# A nanobody against the strand edge of peptidase E

A tyrosine on a β-strand near the C-terminus was the landmark of this site on alpha-aspartyl dipeptidase (peptidase E) from Vagococcus. Beside it lay a methionine and a valine, with acidic loops and a short helix nearby.

Target sequence: MKQLFLCSSFQDSYQKLENFSTNKLTGSQVAFFNTASQVEEYSEYVDQSFNLLKELGMIPFVVNIESTTLEEVIVSADIIFVAGGNTFYLLQELRKSNADQLIINHINKGKLYIGESAGSVIMSPDINYIQCMDEPEKAPNLKRTDGLHVINTYPVPHAETDYLGEAALKIQDIYQDRLELVILRDDDVMIYSDVSPLEP

Starting nanobody: QVQLQESGGGLVQAGGSLRLSCAASGSTLGLNVMGWYRQAPGKEREFVAGILLNGDTLYADSVKGRFTISRDNDTVYLQMNSLKPEDTAVYYCAATRRNYIVSGNSWSYWGQGTQVTVSS

Structure prediction before any mutation:
């Protein structure tokens, strides 16, 4: 059984994680991916998310995606957290390192996945729809935009915000009739329980 | 076609408890999510709690630790403890065939609502 906690802004939604009644949070080792933010000008929300995991009693550690021990680190973690940033860059680096498959395998073993913004979007069947928010050109070596496809829906983060609400509306205008969009305000959370993608 | 019927509302003093029930009937196969919303007079309808078929739950921050959602097949319950006057609202049962809960998202099926009044 898959357990996904997908949000727009972890800072604005983290208390709902405590209300997610089937998880043991305290003492959990969290593999923390800050990959998406490495090409962003502003990344203070990443440090805030890391500290909030500690506040909830978890033990986060930042994953070195270039490490030769990457597989051992991911397999041994109780929880995976993927922070926001540029979704195209995130996908590029996860593929380059094979972390994408390691994350999928971890989820398929029933381990909790927490996604923030780009970390939520990456779970979709394809990330191309997010280009109104994120710049594809920050991922020049990315050849295909297929997501990790853990879910059959398309999260749209930062809805109704001053800084990206217009982009979220534009995504809805373009894709609402073609894709099952899941609109997430910064305080919204999507909890997903499907074992695998069920619908083509 | 799914019909949802709430019961268990009423008047209770602050600090008291109530248990709401909602029975689904009709074409109930594949109702993966059931839950509760509430609407106070003059306010927008807000999410209270949701439960997936596998038992995973999501609660609004305002009811954390006081309310418990549970489910037995096509019946969902909301145990409300330590009730406060601000919990006064019409409580709506909701359901969807989607396999995820999203706070603030639209649901496919709605009940008619049951009044809960908490006196001070």
């Amino acid at each position: 059984m898959k357990q996904l906690f997908l949000c727009s802004s972890f800072q604005d939604s983290y208390q709902k994680l405590e209300n997610f009644s089937t998880n043991k949070l305290t003492g959990s080792q969290v593999a923390f991916f800050n990959t998406a933010s490495q090409v962003e000008e502003y990344s203070e929300y990443v440090d805030q998310s890391f500290n909030l995991l500690k506040e909830l009693g978890m033990i986060p550690f930042v994953v070195n995606i270039e490490s030769t021990t990457l597989e051992e680190v991911i397999v041994s973690a109780d929880i995976i957290f993927v922070a926001g940033g540029n979704t195209f860059y995130l996908l590029q680096e996860l593929r380059k390192s094979n972390a994408d498959q390691l994350i999928i395998n971890h989820i398929n073993k029933g381990k909790l996945y927490i996604g923030e913004s780009a970390g939520s979007v990456i779970m979709s069947p394809d990330i191309n729809y997010i280009q109104c928010m994120d710049e594809p050109e920050k991922a020049p070596n990315l050849k295909r935009t297929d997501g990790l496809h853990v879910i059959n829906t398309y999260p749209v983060p930062h809805a109704e915000t001053d800084y990206l609400g217009e982009a979220a509306l534009k995504i809805q205008d373009i894709y609402q009739d073609r894709l099952e969009l899941v609109i997430l305000r910064d305080d919204d959370v999507m909890i997903y329980s499907d074992v695998s993608p069920l619908e083509p | 076609q799914v019909q949802l019927q709430e019961s268990g509302g009423g008047l209770v003093q602050a600090g008291g408890s109530l248990r709401l029930s909602c029975a689904a009937s009709g074409s109930t196969l594949g109702l993966n999510v059931m839950g509760w919303y509430r609407q106070a007079p003059g306010k927008e309808r807000e999410f209270v709690a949701g439960i997936l078929l596998n038992g995973d739950t999501l609660y609004a921050d305002s009811v954390k630790g006081r309310f418990t959602i549970s489910r037995d097949n096509d019946t969902v319950y909301l145990q409300m403890n330590s009730l406060k006057p601000e919990d006064t609202a019409v409580y709506y049962c909701a359901a969807t065939r989607r396999n995820y809960i999203v706070s603030g998202n639209s649901w496919s099926y709605w009940g008619q609502g049951t009044q809960v009044t908490v006196s001070s």

All structures and binding effects here were computed, and are plausible estimates rather than measurements. Residues are numbered sequentially along each chain, not by an antibody scheme.

The nanobody's CDR3 ran along target residues Val189 to Ser193, pairing backbone to backbone, while CDR2 reached toward the helix bearing Lys16 and Phe20. Each variant was built on and compared with the template, the best design so far.

## 1. Y100N

For Y100N, the model expected binding to fall. In CDR3, Tyr100 had packed against the target's Thr153, Val182, Met190 and Tyr192 and hydrogen-bonded to Glu180. Asparagine, probably too small and polar to cover this patch, yielded no reliable binding arrangement.

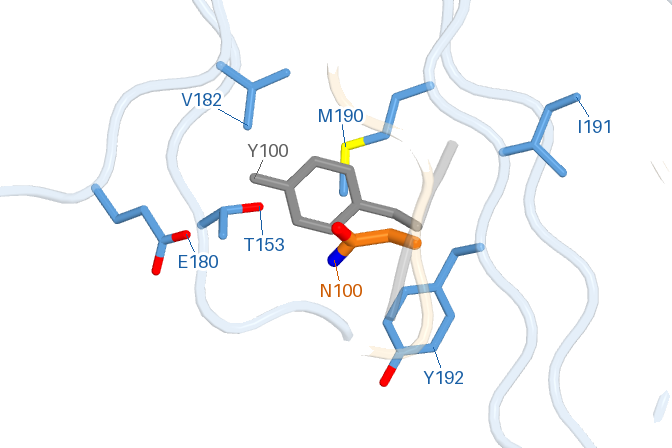
Y100N near target Thr153, Glu180, Val182, Met190 and Tyr192, with the old side chain gray, the new one orange and target residues blue. Dashes in these pictures mark polar contacts in a single prediction; the text goes by what most predictions agree on, which may be fewer bonds.

## 2. Y100T

After Y100T, the predicted affinity was lower. Threonine retained a hydroxyl, but presumably too close to the backbone to reach the target's Glu180, and it lacked the ring's broad surface. The model could not place this variant with confidence.

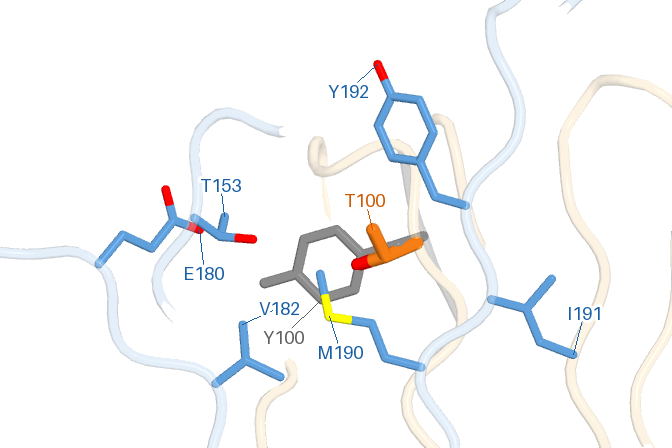
Y100T beside target Glu180, Val182, Met190 and Tyr192.

## 3. Y100R

The model indicated that Y100R weakened the interface. Arginine could in principle pair with the target's Glu180, but no dependable complex emerged. A flexible, charged chain was probably a poor replacement for a ring against largely nonpolar neighbours.

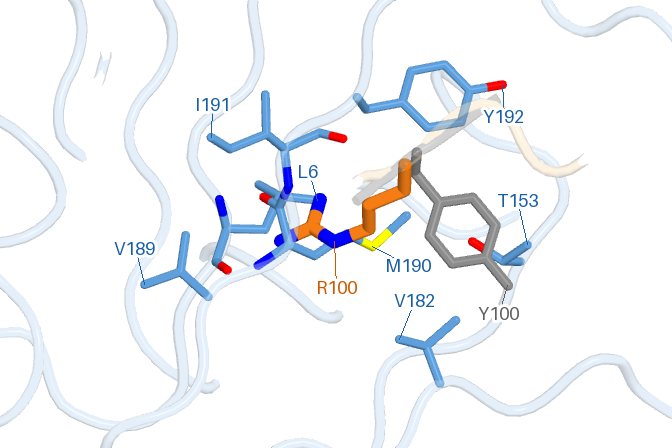
Y100R, laid onto the template's pose, near target Thr153, Val182, Met190 and Tyr192.

## 4. N99D

In the presence of N99D, predicted binding appeared unaffected. Asn99 of CDR3 had packed against and hydrogen-bonded to the target's Tyr192, and its backbone had paired with Ser193. Aspartate kept only the packing, while the binder's Leu58 gained contact with target Val189. The lost bonds were apparently dispensable or compensated, and the template stayed unchanged.

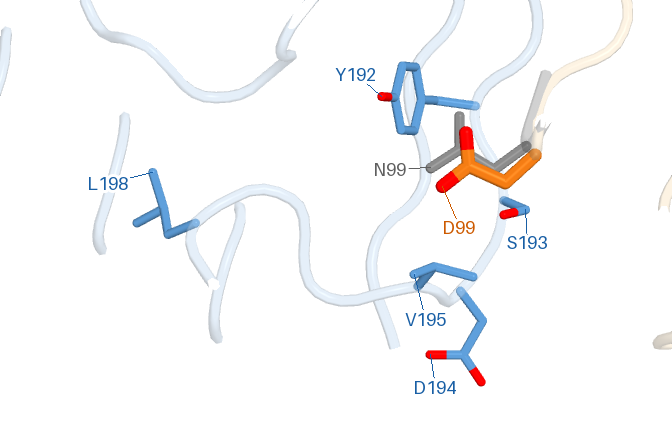
N99D beside target Tyr192, Ser193 and Asp194.

## 5. Y100H

Y100H was a probable impairment to binding, according to the model. Histidine preserved an aromatic ring, though a smaller and more polar one, and its placement on the target was uncertain. In this template, aromaticity alone seemed insufficient to replace tyrosine's packing and its bond to target Glu180.

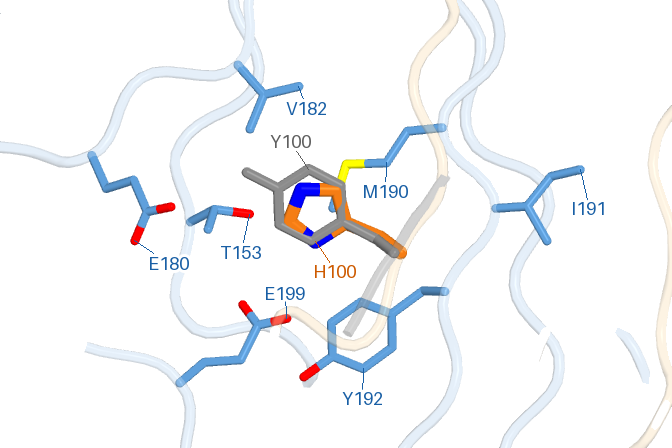
Y100H among target Thr153, Glu180, Val182, Met190 and Tyr192.

## 6. Y100E

Compared with the template, the binder carrying Y100E showed a predicted loss of affinity. No convincing complex formed. Glutamate would have brought a negative charge onto the nonpolar patch and near the target's Glu180, both likely unfavorable.

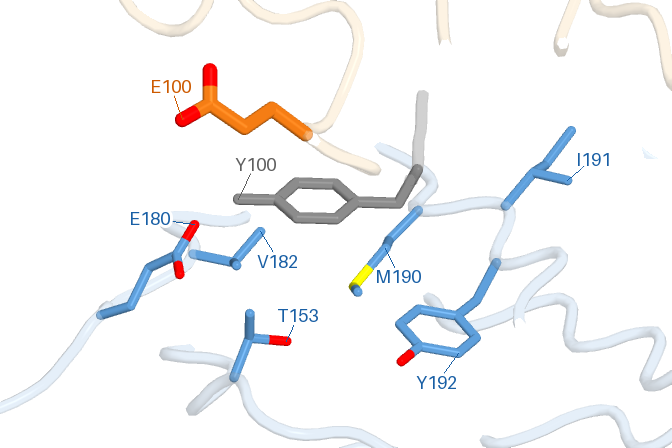
Y100E, laid onto the template's pose, near target Glu180, Val182, Met190 and Tyr192.

## 7. S103D

For S103D, binding was expected to fall. Ser103 of CDR3 had hydrogen-bonded to the target's Asp188 and held the backbone of Val189 through both side chain and main chain. Aspartate gave no trustworthy structure, plausibly because it replaced a hydrogen-bond donor with a charge repelled by Asp188.

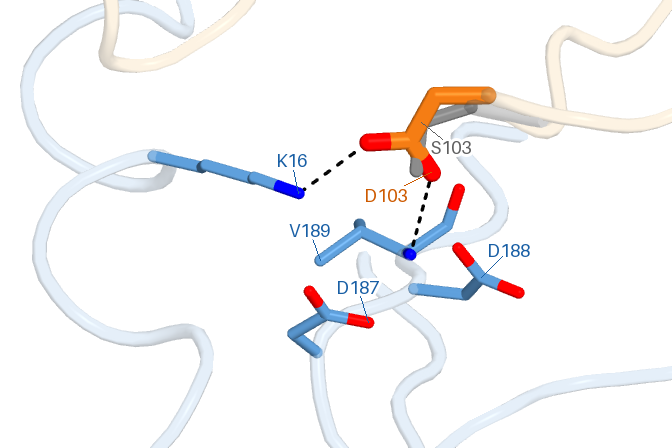
S103D near target Lys16, Asp187, Asp188 and Val189.

## 8. R98I

After R98I, the computed affinity was lower. Arg98 of CDR3 had formed a salt bridge with the target's Glu180, which isoleucine cannot do. The binding arrangement became uncertain, suggesting that this charge pair helped position the loop.

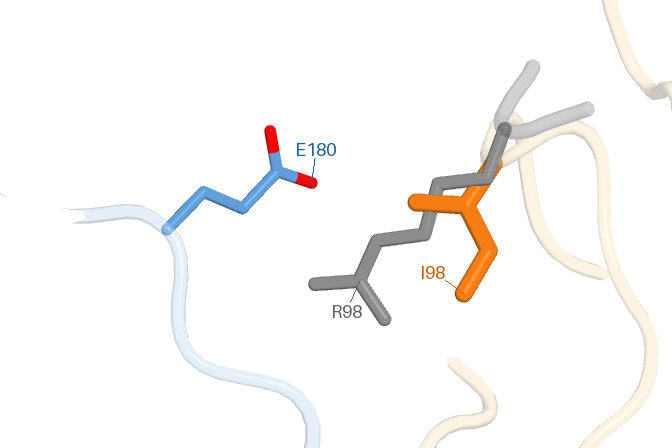
R98I opposite target Glu180.

## 9. Y100H/I101L

The model suggested that Y100H/I101L left the interface about as strong as before. His100 packed against the target's Met190 and Tyr192, without tyrosine's contacts to Thr153, Val182 and Glu180. Leu101 kept the backbone bond to target Ile191 and added packing against it, as did the binder's Leu52.

Because Y100H alone had fared worse, leucine appeared to offset the smaller ring. Neither substitution was carried forward from this variant.

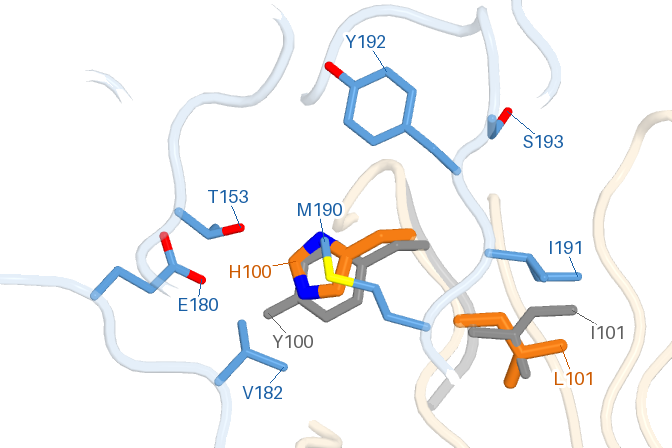
Y100H/I101L along target Met190, Ile191 and Tyr192.

## 10. L52P

With L52P present, modelled binding appeared diminished. Leu52 of CDR2 had rested against the target's Ser193, whereas the proline variant could not be placed reliably. Proline shortens the side chain and restricts the backbone, so lost packing or a distorted loop could have been responsible.

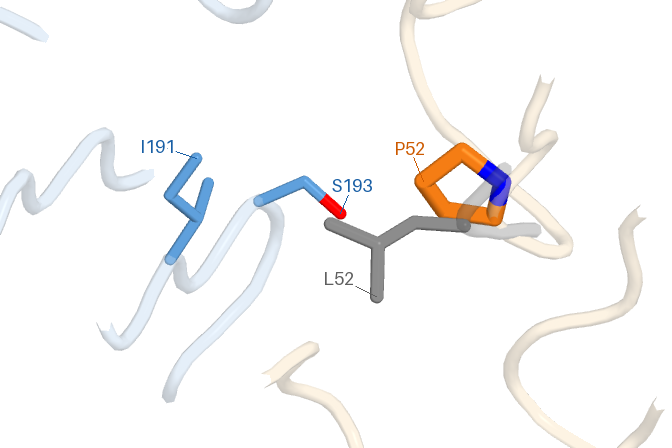
L52P near target Ile191 and Ser193.

## 11. S103T

S103T was predicted to be a large improvement. Threonine preserved serine's hydrogen bonds to the target's Asp188 and Val189 and added packing against Lys16. The extra methyl group probably supplied that contact while leaving the hydroxyl available.

Changes elsewhere may have contributed. The binder's framework Glu44 gained a salt bridge with target Arg185, Asn54 met target Val195, and Thr57 paired with the backbone of target Ser21, although Tyr59 lost its packing on target Asn19. This variant became the template.

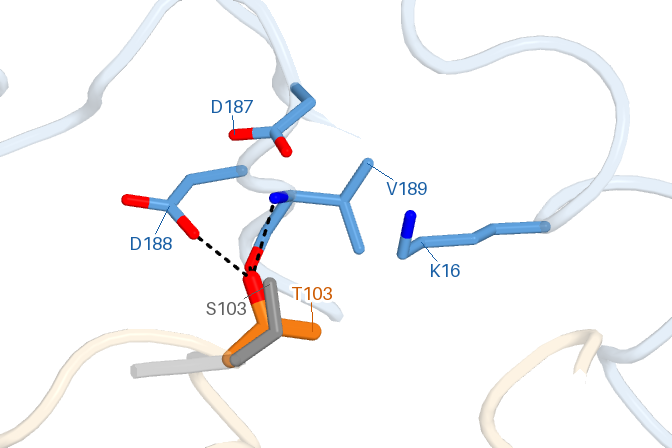
S103T beside target Lys16, Asp188 and Val189.

## 12. I101L

Relative to the new template, the binder carrying I101L showed a predicted gain in affinity. Here both isoleucine and leucine bonded to the backbone of the target's Ile191 and packed against that residue, so the contacts did not explain the difference. Leucine's branching may simply have fitted better. The substitution was retained.

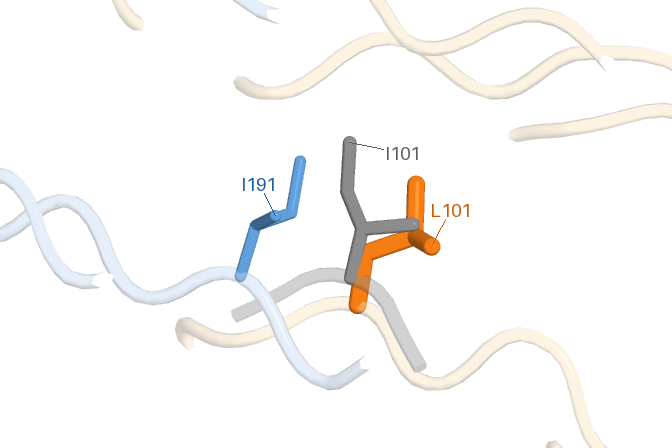
I101L against target Ile191.

## 13. N99E

For N99E, the model expected binding to rise. Asn99 had packed against and hydrogen-bonded to the target's Tyr192, whereas glutamate only grazed it. The contacts offered no reason for the gain, though they agreed with N99D in suggesting that the hydrogen bond was unnecessary. N99E joined the template.

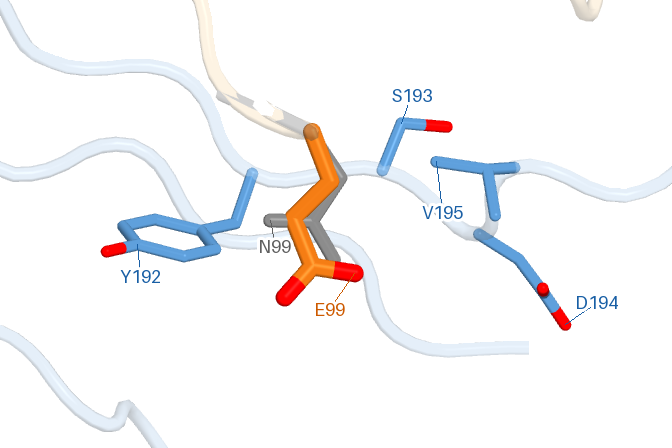
N99E near target Tyr192, Ser193, Asp194 and Val195.

## 14. Y100N

After Y100N, now in the template carrying N99E/I101L/S103T, the predicted affinity was far lower. This time the complex could be placed. Asn100 touched the target's Met190 and Tyr192 but lost Thr153, Val182 and the bond to Glu180, supporting the inference that tyrosine's size and reach mattered.

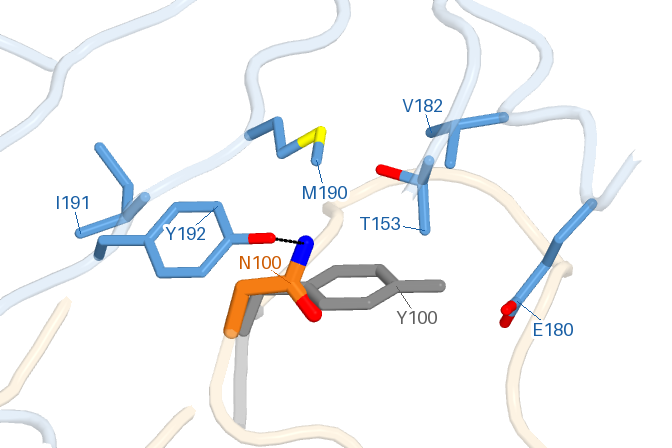
Y100N with target Thr153, Glu180, Val182, Met190 and Tyr192.

## 15. D56S/T57L

The model indicated that D56S/T57L left binding essentially intact. In CDR2, Asp56 had packed against the target's Phe20, Thr22 and Ser193 and hydrogen-bonded to Ser193, while Thr57 had hydrogen-bonded to Ser21. Both replacements made only glancing contacts.

The binder's Leu52 and Leu101 picked up packing on target Ile191, perhaps compensating, while its Glu44 approached the like-charged target Glu160. The template was kept.

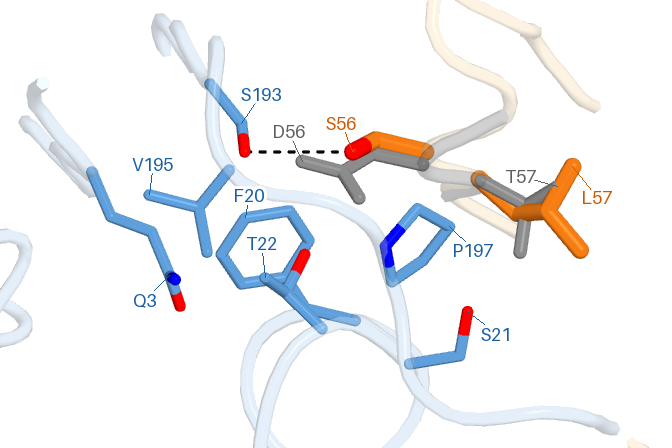
D56S/T57L near target Phe20, Ser21, Thr22 and Ser193.

## 16. N54M/V102I

In the presence of N54M/V102I, predicted binding appeared diminished. In CDR2, methionine exchanged Asn54's hydrogen bond to the target's Ser193 for packing against Asp194. In CDR3, Ile102 contacted target Val182 and Met190 just as valine had. Either the lost bond or the added bulk could have been costly, since neither substitution was tested alone.

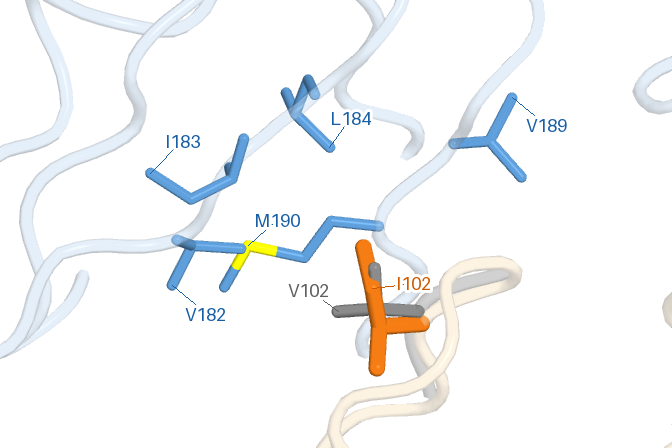
V102I near target Val182 and Met190.

## 17. D56V/N105L

D56V/N105L was, by prediction, a probable improvement. Val56 kept contact with the target's Phe20 and Ser193 and reached Pro197, giving up Thr22 and the hydrogen bond to Ser193. Position 105 of CDR3 made no lasting target contact as either residue. Elsewhere, Leu101 regained packing on target Ile191, and Asn54 lost a hydrogen bond to target Ser193.

Valine plausibly suited the nonpolar Phe20 and Pro197 better than aspartate, but an indirect effect of Leu105 could not be excluded. Both substitutions were retained.

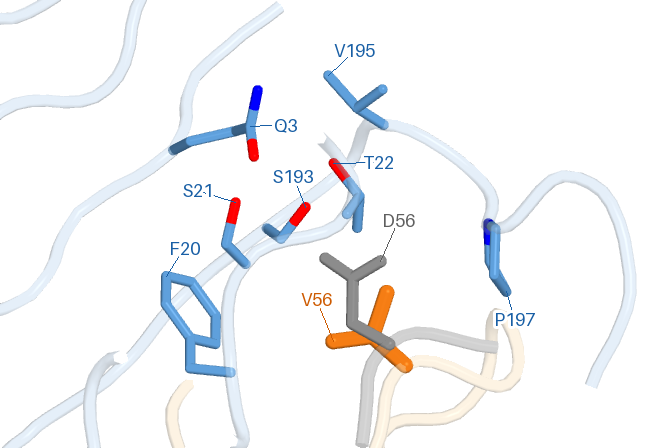
D56V near target Phe20, Thr22, Ser193 and Pro197.

## The final design and what the site favors

The best design carried D56V/N99E/I101L/S103T/N105L. It had a confidently modelled interface and was predicted to bind far better than the starting nanobody.

Final sequence: QVQLQESGGGLVQAGGSLRLSCAASGSTLGLNVMGWYRQAPGKEREFVAGILLNGVTLYADSVKGRFTISRDNDTVYLQMNSLKPEDTAVYYCAATRREYLVTGLSWSYWGQGTQVTVSS

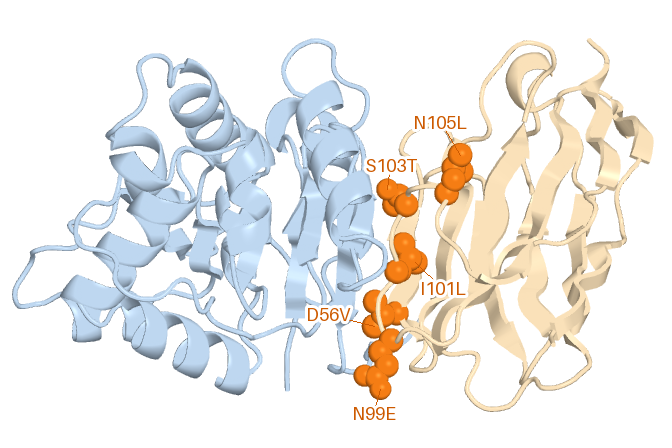
The final complex, with the target pale blue, the binder pale orange and side chains that differ from the start shown as orange spheres.

The predictions favored a CDR3 paired with the target's backbone at Val189 and Ile191. Along it, they favored Arg98 opposite target Glu180, and Tyr100 covering target Thr153, Val182, Met190 and Tyr192 while bonding to Glu180. Leucine was preferred at 101, against target Ile191, with Val102 resting on Val182 and Met190. At 103, threonine gave the largest predicted gain, combining a hydroxyl for target Asp188 and Val189 with packing on Lys16.

Position 99 tolerated acidic side chains, with glutamate favored for unclear reasons. In CDR2, the predictions supported keeping Leu52 beside target Ser193 and, more tentatively, placing valine at 56 near Phe20 and Pro197, a change tested only together with N105L.

The predictions argued against smaller polar or charged residues at 100, where histidine was tolerated only alongside Leu101. They also disfavored aspartate at 103, isoleucine in place of Arg98, proline at 52 and the pair N54M/V102I.